# Fitting a nanobody to an AraC family regulator

A surface that mixes greasy side chains, charged groups and exposed backbone poses a chemical problem: a binder must cover the nonpolar parts without stranding polar groups away from water. The site considered here, on an AraC family transcriptional regulator from Phytoactinopolyspora, set a loop rich in leucines and acidic residues beside helices bearing aromatic, aliphatic and charged side chains.

The target, possibly one domain of the full protein: MLDDAIGPDGQPVPDLELDLDVPDYVEHALRIIHKNPTEVISTAQLAQQVSIGERSLQLRFKRHLGVTPMAYVRAVRLDRIREILIDSRPGHGPTLDRISREWGFNHYGHFAAEYRNRFGERPNETLRRRPDATAT

The starting binder, a 119-residue nanobody: QVKLEESGGGLVQAGRSLRLSCAASEHLSDIIAMGWFRQAPGKERESVAVIYAPASFTSYADSVKGRFTISRDNAKKTLYLQMNSLKPEDTAVYYCAARSIDPRKGKSWGQGTQVTVSS

Backbone model:
């Protein structure tokens, strides 16, 4: 059963906890993701880097973070793209198609849908917005 | 460690609402998760709500689901707890906490803010 899974430290994988603590290998995986999210291309690769099985990493991410490892990676990538878009001026930054590919989204339509689902607006709508403090 | 400062507590009638705020003194760029915890007199501290960044996944204690909403504003470095339909059982000191991705910074706790819900 999922409640009987054992982490690399020999401890059982607990049910989802309302707690800020995570196992050391989950914390290590999060550091890897946040440092270079475009270099994390699969759960298997990430699991190898933190020296646990892929299934164990999937279970621990669901238990402690409520998402799969690659869903977390995509969320980090989308956040980074949004920061770039907020800081960009129309016509002076990279095209949306180019930036989506640079951050590992190989299909623009899927990227735009994921972006809208996460932020409640399309990527081009983010680009069209002017920061209130910089409107001149 | 990240310094956290809660505000917004007070005395309120049952059925009313309060919004708690937790201001961070430093940037939240390396924060994995933030949460609200509470401790009633004579009871152990319990988790109320946690938000995991950047996925924005939220999790709630069963006793507050549907009534409380956790959120954060990264630009303002502030975590919020909107508490609706308050009950006397929600009376407690509420603590803000954050977990840094940097293990040397660990977890940080605020000083707590009192919430008292009268009948």
């Amino acid at each position: 059963m999922l409640d009987d899974a054992i982490g690399p430290d020999g401890q059982p994988v607990p049910d989802l906890e309302l707690d800020l603590d995570v196992p050391d290998y989950v914390e290590h995986a999060l550091r890897i993701i946040h440092k270079n999210p475009t270099e994390v291309i699969s759960t298997a690769q990430l699991a190898q880097q933190v020296s646990i099985g892929e299934r164990s990493l999937q279970l621990r991410f669901k238990r402690h973070l409520g998402v799969t490892p690659m869903a977390y990676v995509r969320a980090v990538r989308l956040d980074r793209i949004r920061e770039i878009l907020i800081d960009s001026r129309p016509g002076h930054g990279p095209t949306l198609d180019r930036i989506s590919r640079e951050w590992g989204f190989n299909h623009y339509g899927h990227f735009a849908a994921e972006y809208r689902n996460r932020f409640g607006e399309r990527p081009n709508e983010t680009l069209r917005r002017r920061p209130d403090a910089t409107a001149t | 460690q990240v310094k956290l400062e809660e505000s917004g507590g007070g005395l309120v009638q049952a059925g009313r609402s309060l919004r708690l705020s937790c201001a961070a003194s430093e940037h939240l760029s390396d924060i994995i998760a933030m949460g609200w915890f509470r401790q009633a007199p004579g009871k152990e501290r319990e988790s109320v709500a946690v938000i995991y960044a950047p996925a924005s996944f939220t999790s709630y204690a069963d006793s507050v689901k549907g009534r409380f909403t956790i959120s954060r504003d990264n630009a303002k470095k502030t975590l919020y707890l909107q508490m609706n339909s308050l009950k006397p059982e929600d009376t407690a000191v509420y603590y803000c906490a954050a977990r840094s991705i940097d293990p040397r910074k660990g977890k940080s706790w605020g000083q707590g803010t009192q919430v008292t819900v009268s009948s």

All structures and binding outcomes here were predictions, with no experimental measurements behind them. A script chose the substitutions, making each variant from the running best. Numbering runs sequentially along each chain and follows no antibody scheme.

## G to I at position 35

Given G to I at position 35, in CDR1, the model expected essentially unaltered binding. Neither this variant nor the starting design could be placed reliably on the target, so there were no contacts to interpret. G35 stayed.

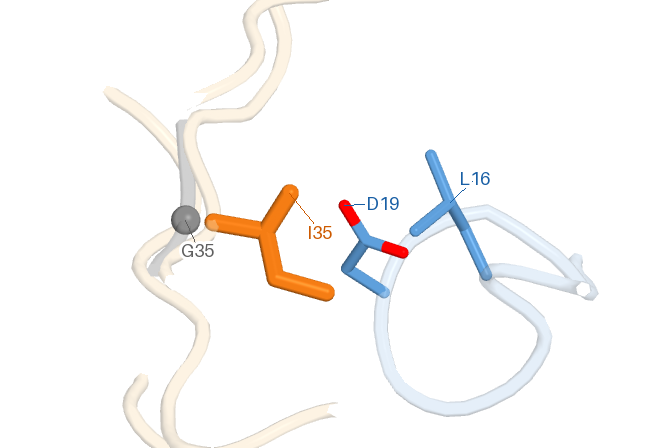
G to I at position 35, with the old binder laid onto the new pose, the old residue gray, the new one orange and target L16 and D19 blue. Dashes in these pictures mark polar contacts in a single prediction; some don't hold up in repeat predictions, and the text doesn't count them.

## S to K at position 100

Carrying S to K at position 100, in CDR3, the binder was predicted to attach about as firmly as before. Its placement remained uncertain, and the starting design remained the running best.

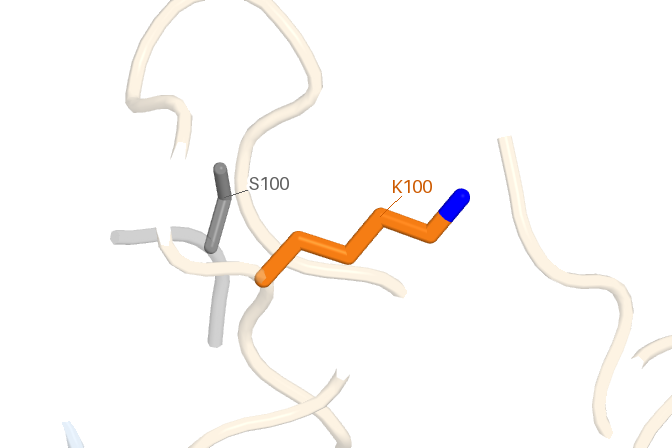
S to K at position 100, with no target residue near enough to draw.

## F to S at position 57

For F to S at position 57, in CDR2, the computed change in binding was an increase. A credible pose emerged, with S57 just grazing target G66. So faint a contact hardly explained the gain, though removing the bulky ring may have let the loop approach. S57 was carried forward.

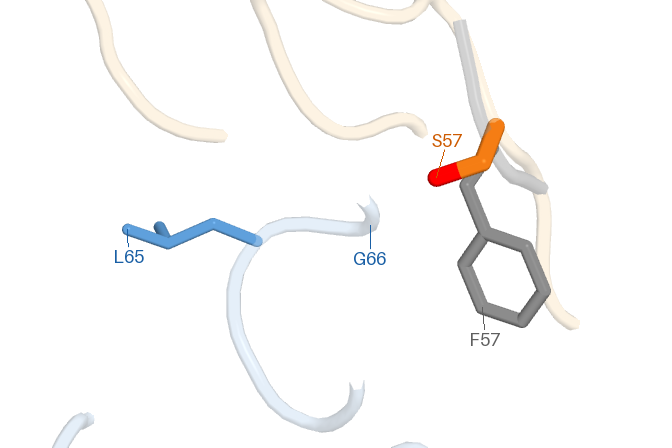
F to S at position 57 near target L65 and G66, with the old binder laid onto the new pose.

## P to Y at position 54

The variant with P to Y at position 54 outperformed the running best in predicted binding. Proline at this CDR2 position had rested against target Y72 alone, whereas tyrosine also reached target H34, A75, V76 and D79. Its broad ring probably helped by covering more of the helical surface. Y54 was kept.

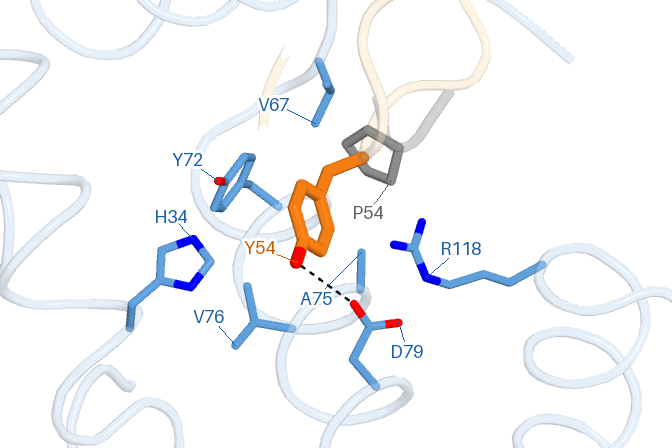
P to Y at position 54 among target H34, Y72, A75, V76 and D79.

## Y to L at position 52

For Y to L at position 52, in CDR2, expected binding was weaker than the running best's. Tyrosine had lain against target L16, H64 and L65 and hydrogen-bonded to the backbone of target E17. Leucine kept only the two leucine contacts, and binder framework residue R72 came near the similarly charged target R118. Either change might have hurt in this background. Y52 stayed.

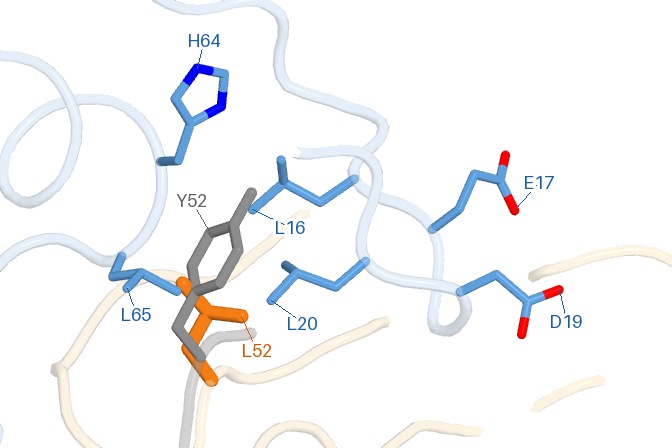
Y to L at position 52 beside target L16, E17, H64 and L65.

## A to L at position 33 and S to N at position 59

The modelled effect on binding of A to L at position 33 together with S to N at position 59 was strongly positive. In CDR1, alanine had only brushed target L20, while leucine nestled against target L20 and L65. In CDR2, asparagine preserved serine's contact with target L16, added a hydrogen bond to that residue's backbone and reached target L18.

Both nonpolar burial and backbone pairing were plausible contributors, but this variant could not separate them. Both substitutions entered the running best.

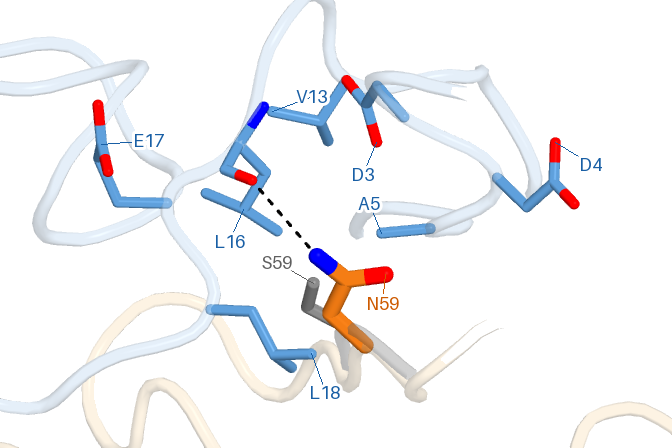
S to N at position 59, with target residues including L16, E17 and L18.

## S to G at position 56

Given S to G at position 56, in CDR2, the model expected greatly diminished binding. Serine had only skimmed target R118, and glycine made no lasting contact. That small difference did not explain the drop, although glycine may have loosened the loop. S56 was retained.

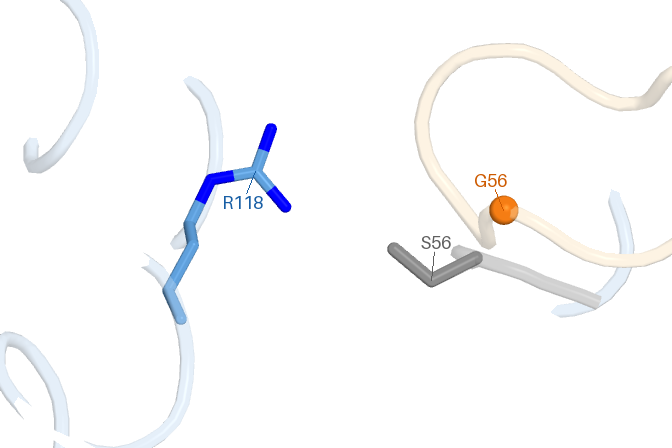
S to G at position 56 near target R118.

## Y to I at position 52

Carrying Y to I at position 52, the binder was predicted to attach far less firmly. Isoleucine still met target L16 and L65 but lost target H64 and the E17 backbone bond. Binder A55 also left target G66, suggesting that the loop, with its sequence at this stage, accommodated the branched side chain poorly. Y52 stayed.

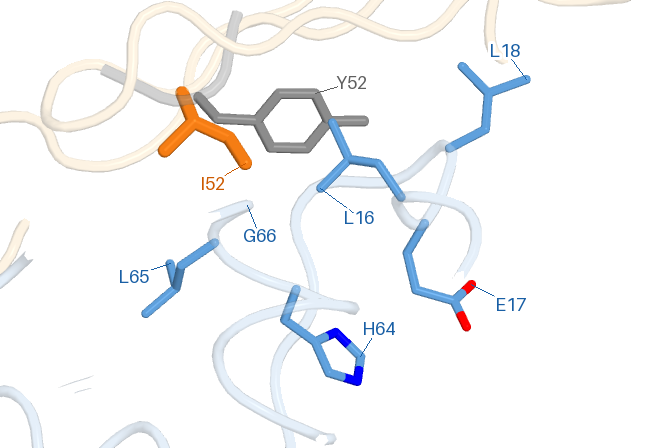
Y to I at position 52 beside target L16, E17, H64, L65 and G66.

## R to K at position 99

For R to K at position 99, in CDR3, the computed change in binding was negligible. Arginine had formed salt bridges with target D21 and E27, hydrogen-bonded to the target's L20 backbone and touched its V22. Lysine merely leaned on target L20, but retaining a positive charge near the acidic loop may have sufficed. The running best kept R99.

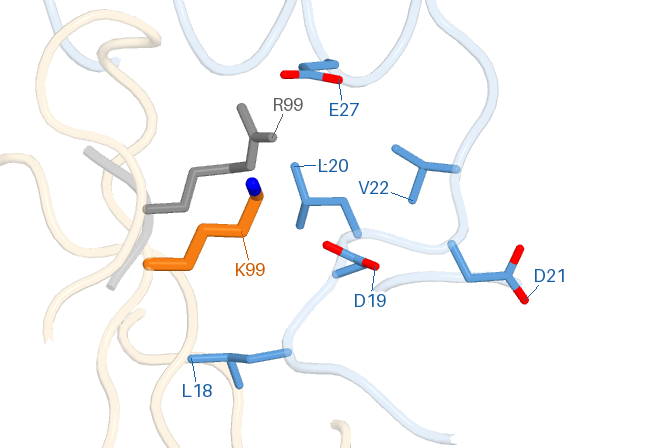
R to K at position 99 near target L20, D21, V22 and E27.

## R to T at position 99

The variant with R to T at position 99 underperformed the running best in predicted binding and was set aside. Threonine kept the backbone bond to target L20 but lost both salt bridges and the target V22 contact. Since lysine had been tolerated without those bridges, the missing charge seemed the likelier cause.

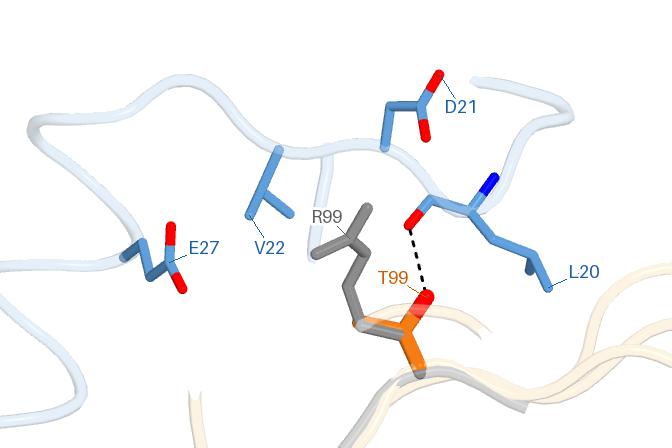
R to T at position 99 near target L20, D21, V22 and E27.

## A to I at position 53

For A to I at position 53, in CDR2, expected binding was stronger than the running best's. Both residues made only glancing contact with target R118, leaving the gain unexplained by contacts. Isoleucine may have steadied the loop between binder Y52 and Y54. I53 was carried forward.

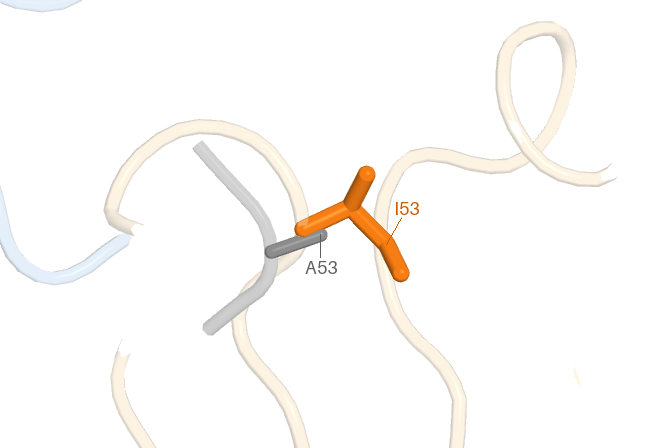
A to I at position 53, with no target residue close enough to show.

## R to I at position 99

The modelled effect of R to I at position 99 on binding was strongly negative. Isoleucine still touched target L20 but gave up arginine's backbone bond there and its salt bridge with target D21. Elsewhere, binder A55 left target G66, while binder I32, F37 and Y54 gained contacts with target L30, D19 and D79, respectively. The extra packing apparently could not replace the positive charge, and R99 stayed.

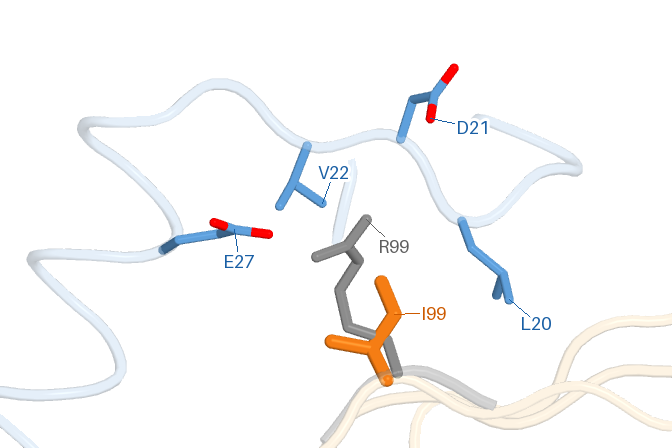
R to I at position 99 near target L20, D21, V22 and E27.

## N to V at position 59

Given N to V at position 59, the model expected sharply diminished binding. Valine remained against target L16 and L18, but its nonpolar side chain could not hydrogen-bond to the L16 backbone. Binder L33 also lost target L65, and binder V50 lost target D19, suggesting that asparagine had helped align the wider interface. N59 was retained.

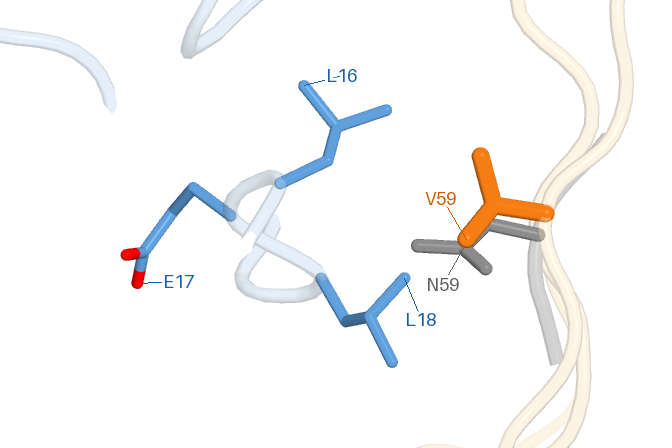
N to V at position 59 beside target L16, E17 and L18.

## Y to H at position 52

Carrying Y to H at position 52, the binder was predicted to attach much less firmly. Histidine kept target L65 and hydrogen-bonded to the backbone of target H64, but lost target L16 and the E17 bond. Binder R99 gained a salt bridge with target E27. The smaller, more polar ring probably spanned the gap between the target's loop and helix poorly. Y52 was kept.

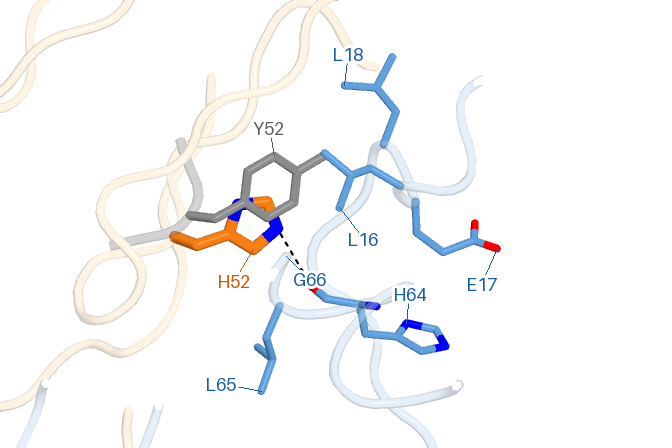
Y to H at position 52 beside target L16, E17, H64 and L65.

## Y to I at position 52, alongside I53

For Y to I at position 52, now next to binder I53, the computed change in binding was negligible. Isoleucine again kept target L16 and L65 while losing target H64 and the E17 bond.

This time, binder S57 gained a hydrogen bond to the target's L65 backbone, binder I32 met target L30, and binder Y54 traded target A75 for D79. Binder L33 and V50 lost target L65 and L20, respectively. The new contacts may have offset the losses, so a substitution's cost appeared to depend on its neighbours. Y52 stayed.

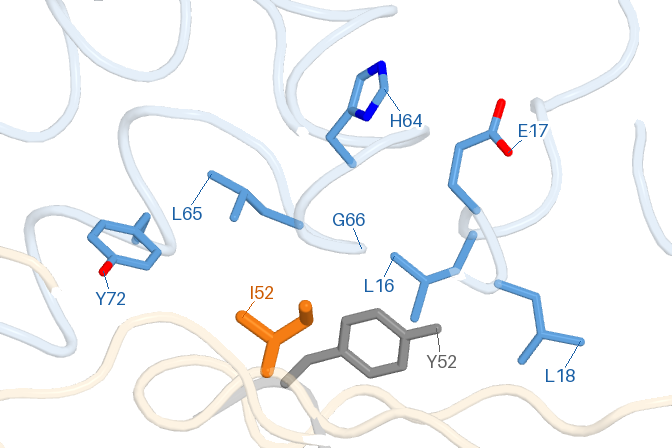
Y to I at position 52 near target L16, E17, H64, L65 and Y72.

## The overall best design

The overall best carried the new residues L33, I53, Y54, S57 and N59. It had a confidently modelled interface and far stronger predicted binding than the start.

Its sequence: QVKLEESGGGLVQAGRSLRLSCAASEHLSDIILMGWFRQAPGKERESVAVIYIYASSTNYADSVKGRFTISRDNAKKTLYLQMNSLKPEDTAVYYCAARSIDPRKGKSWGQGTQVTVSS

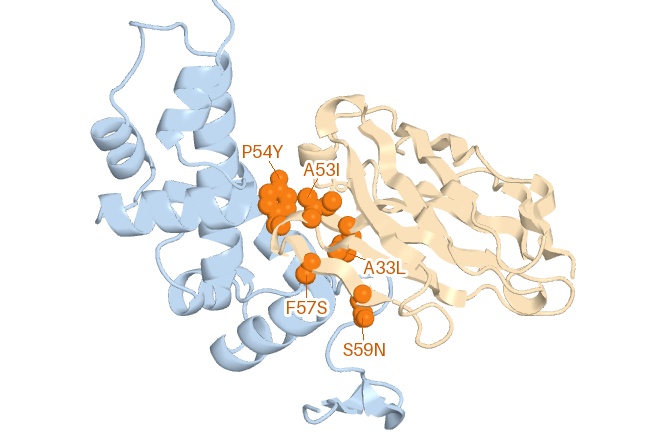
The final complex, with the target pale blue, the binder pale orange and the side chains that differ from the start as orange spheres.

## What this target wants from a binder

The predictions favored covering the target's loop leucines while pairing with its backbone. Binder L33, F37 and V50 supplied nonpolar cover, and S47, Y52, N59 and R99 supplied hydrogen bonds. They also favored a broad tyrosine ring at position 54 against the helices, tyrosine at 52 bridging loop and helix, a hydrogen-bonding asparagine at 59, and a positive charge at 99 near target D21. Isoleucine at 53 and serine at 57 helped for less clear reasons.

The predictions argued against glycine at 56, valine at 59, uncharged threonine or isoleucine at 99, and leucine or histidine at 52. Isoleucine at 52 was tolerated only once I53 was present.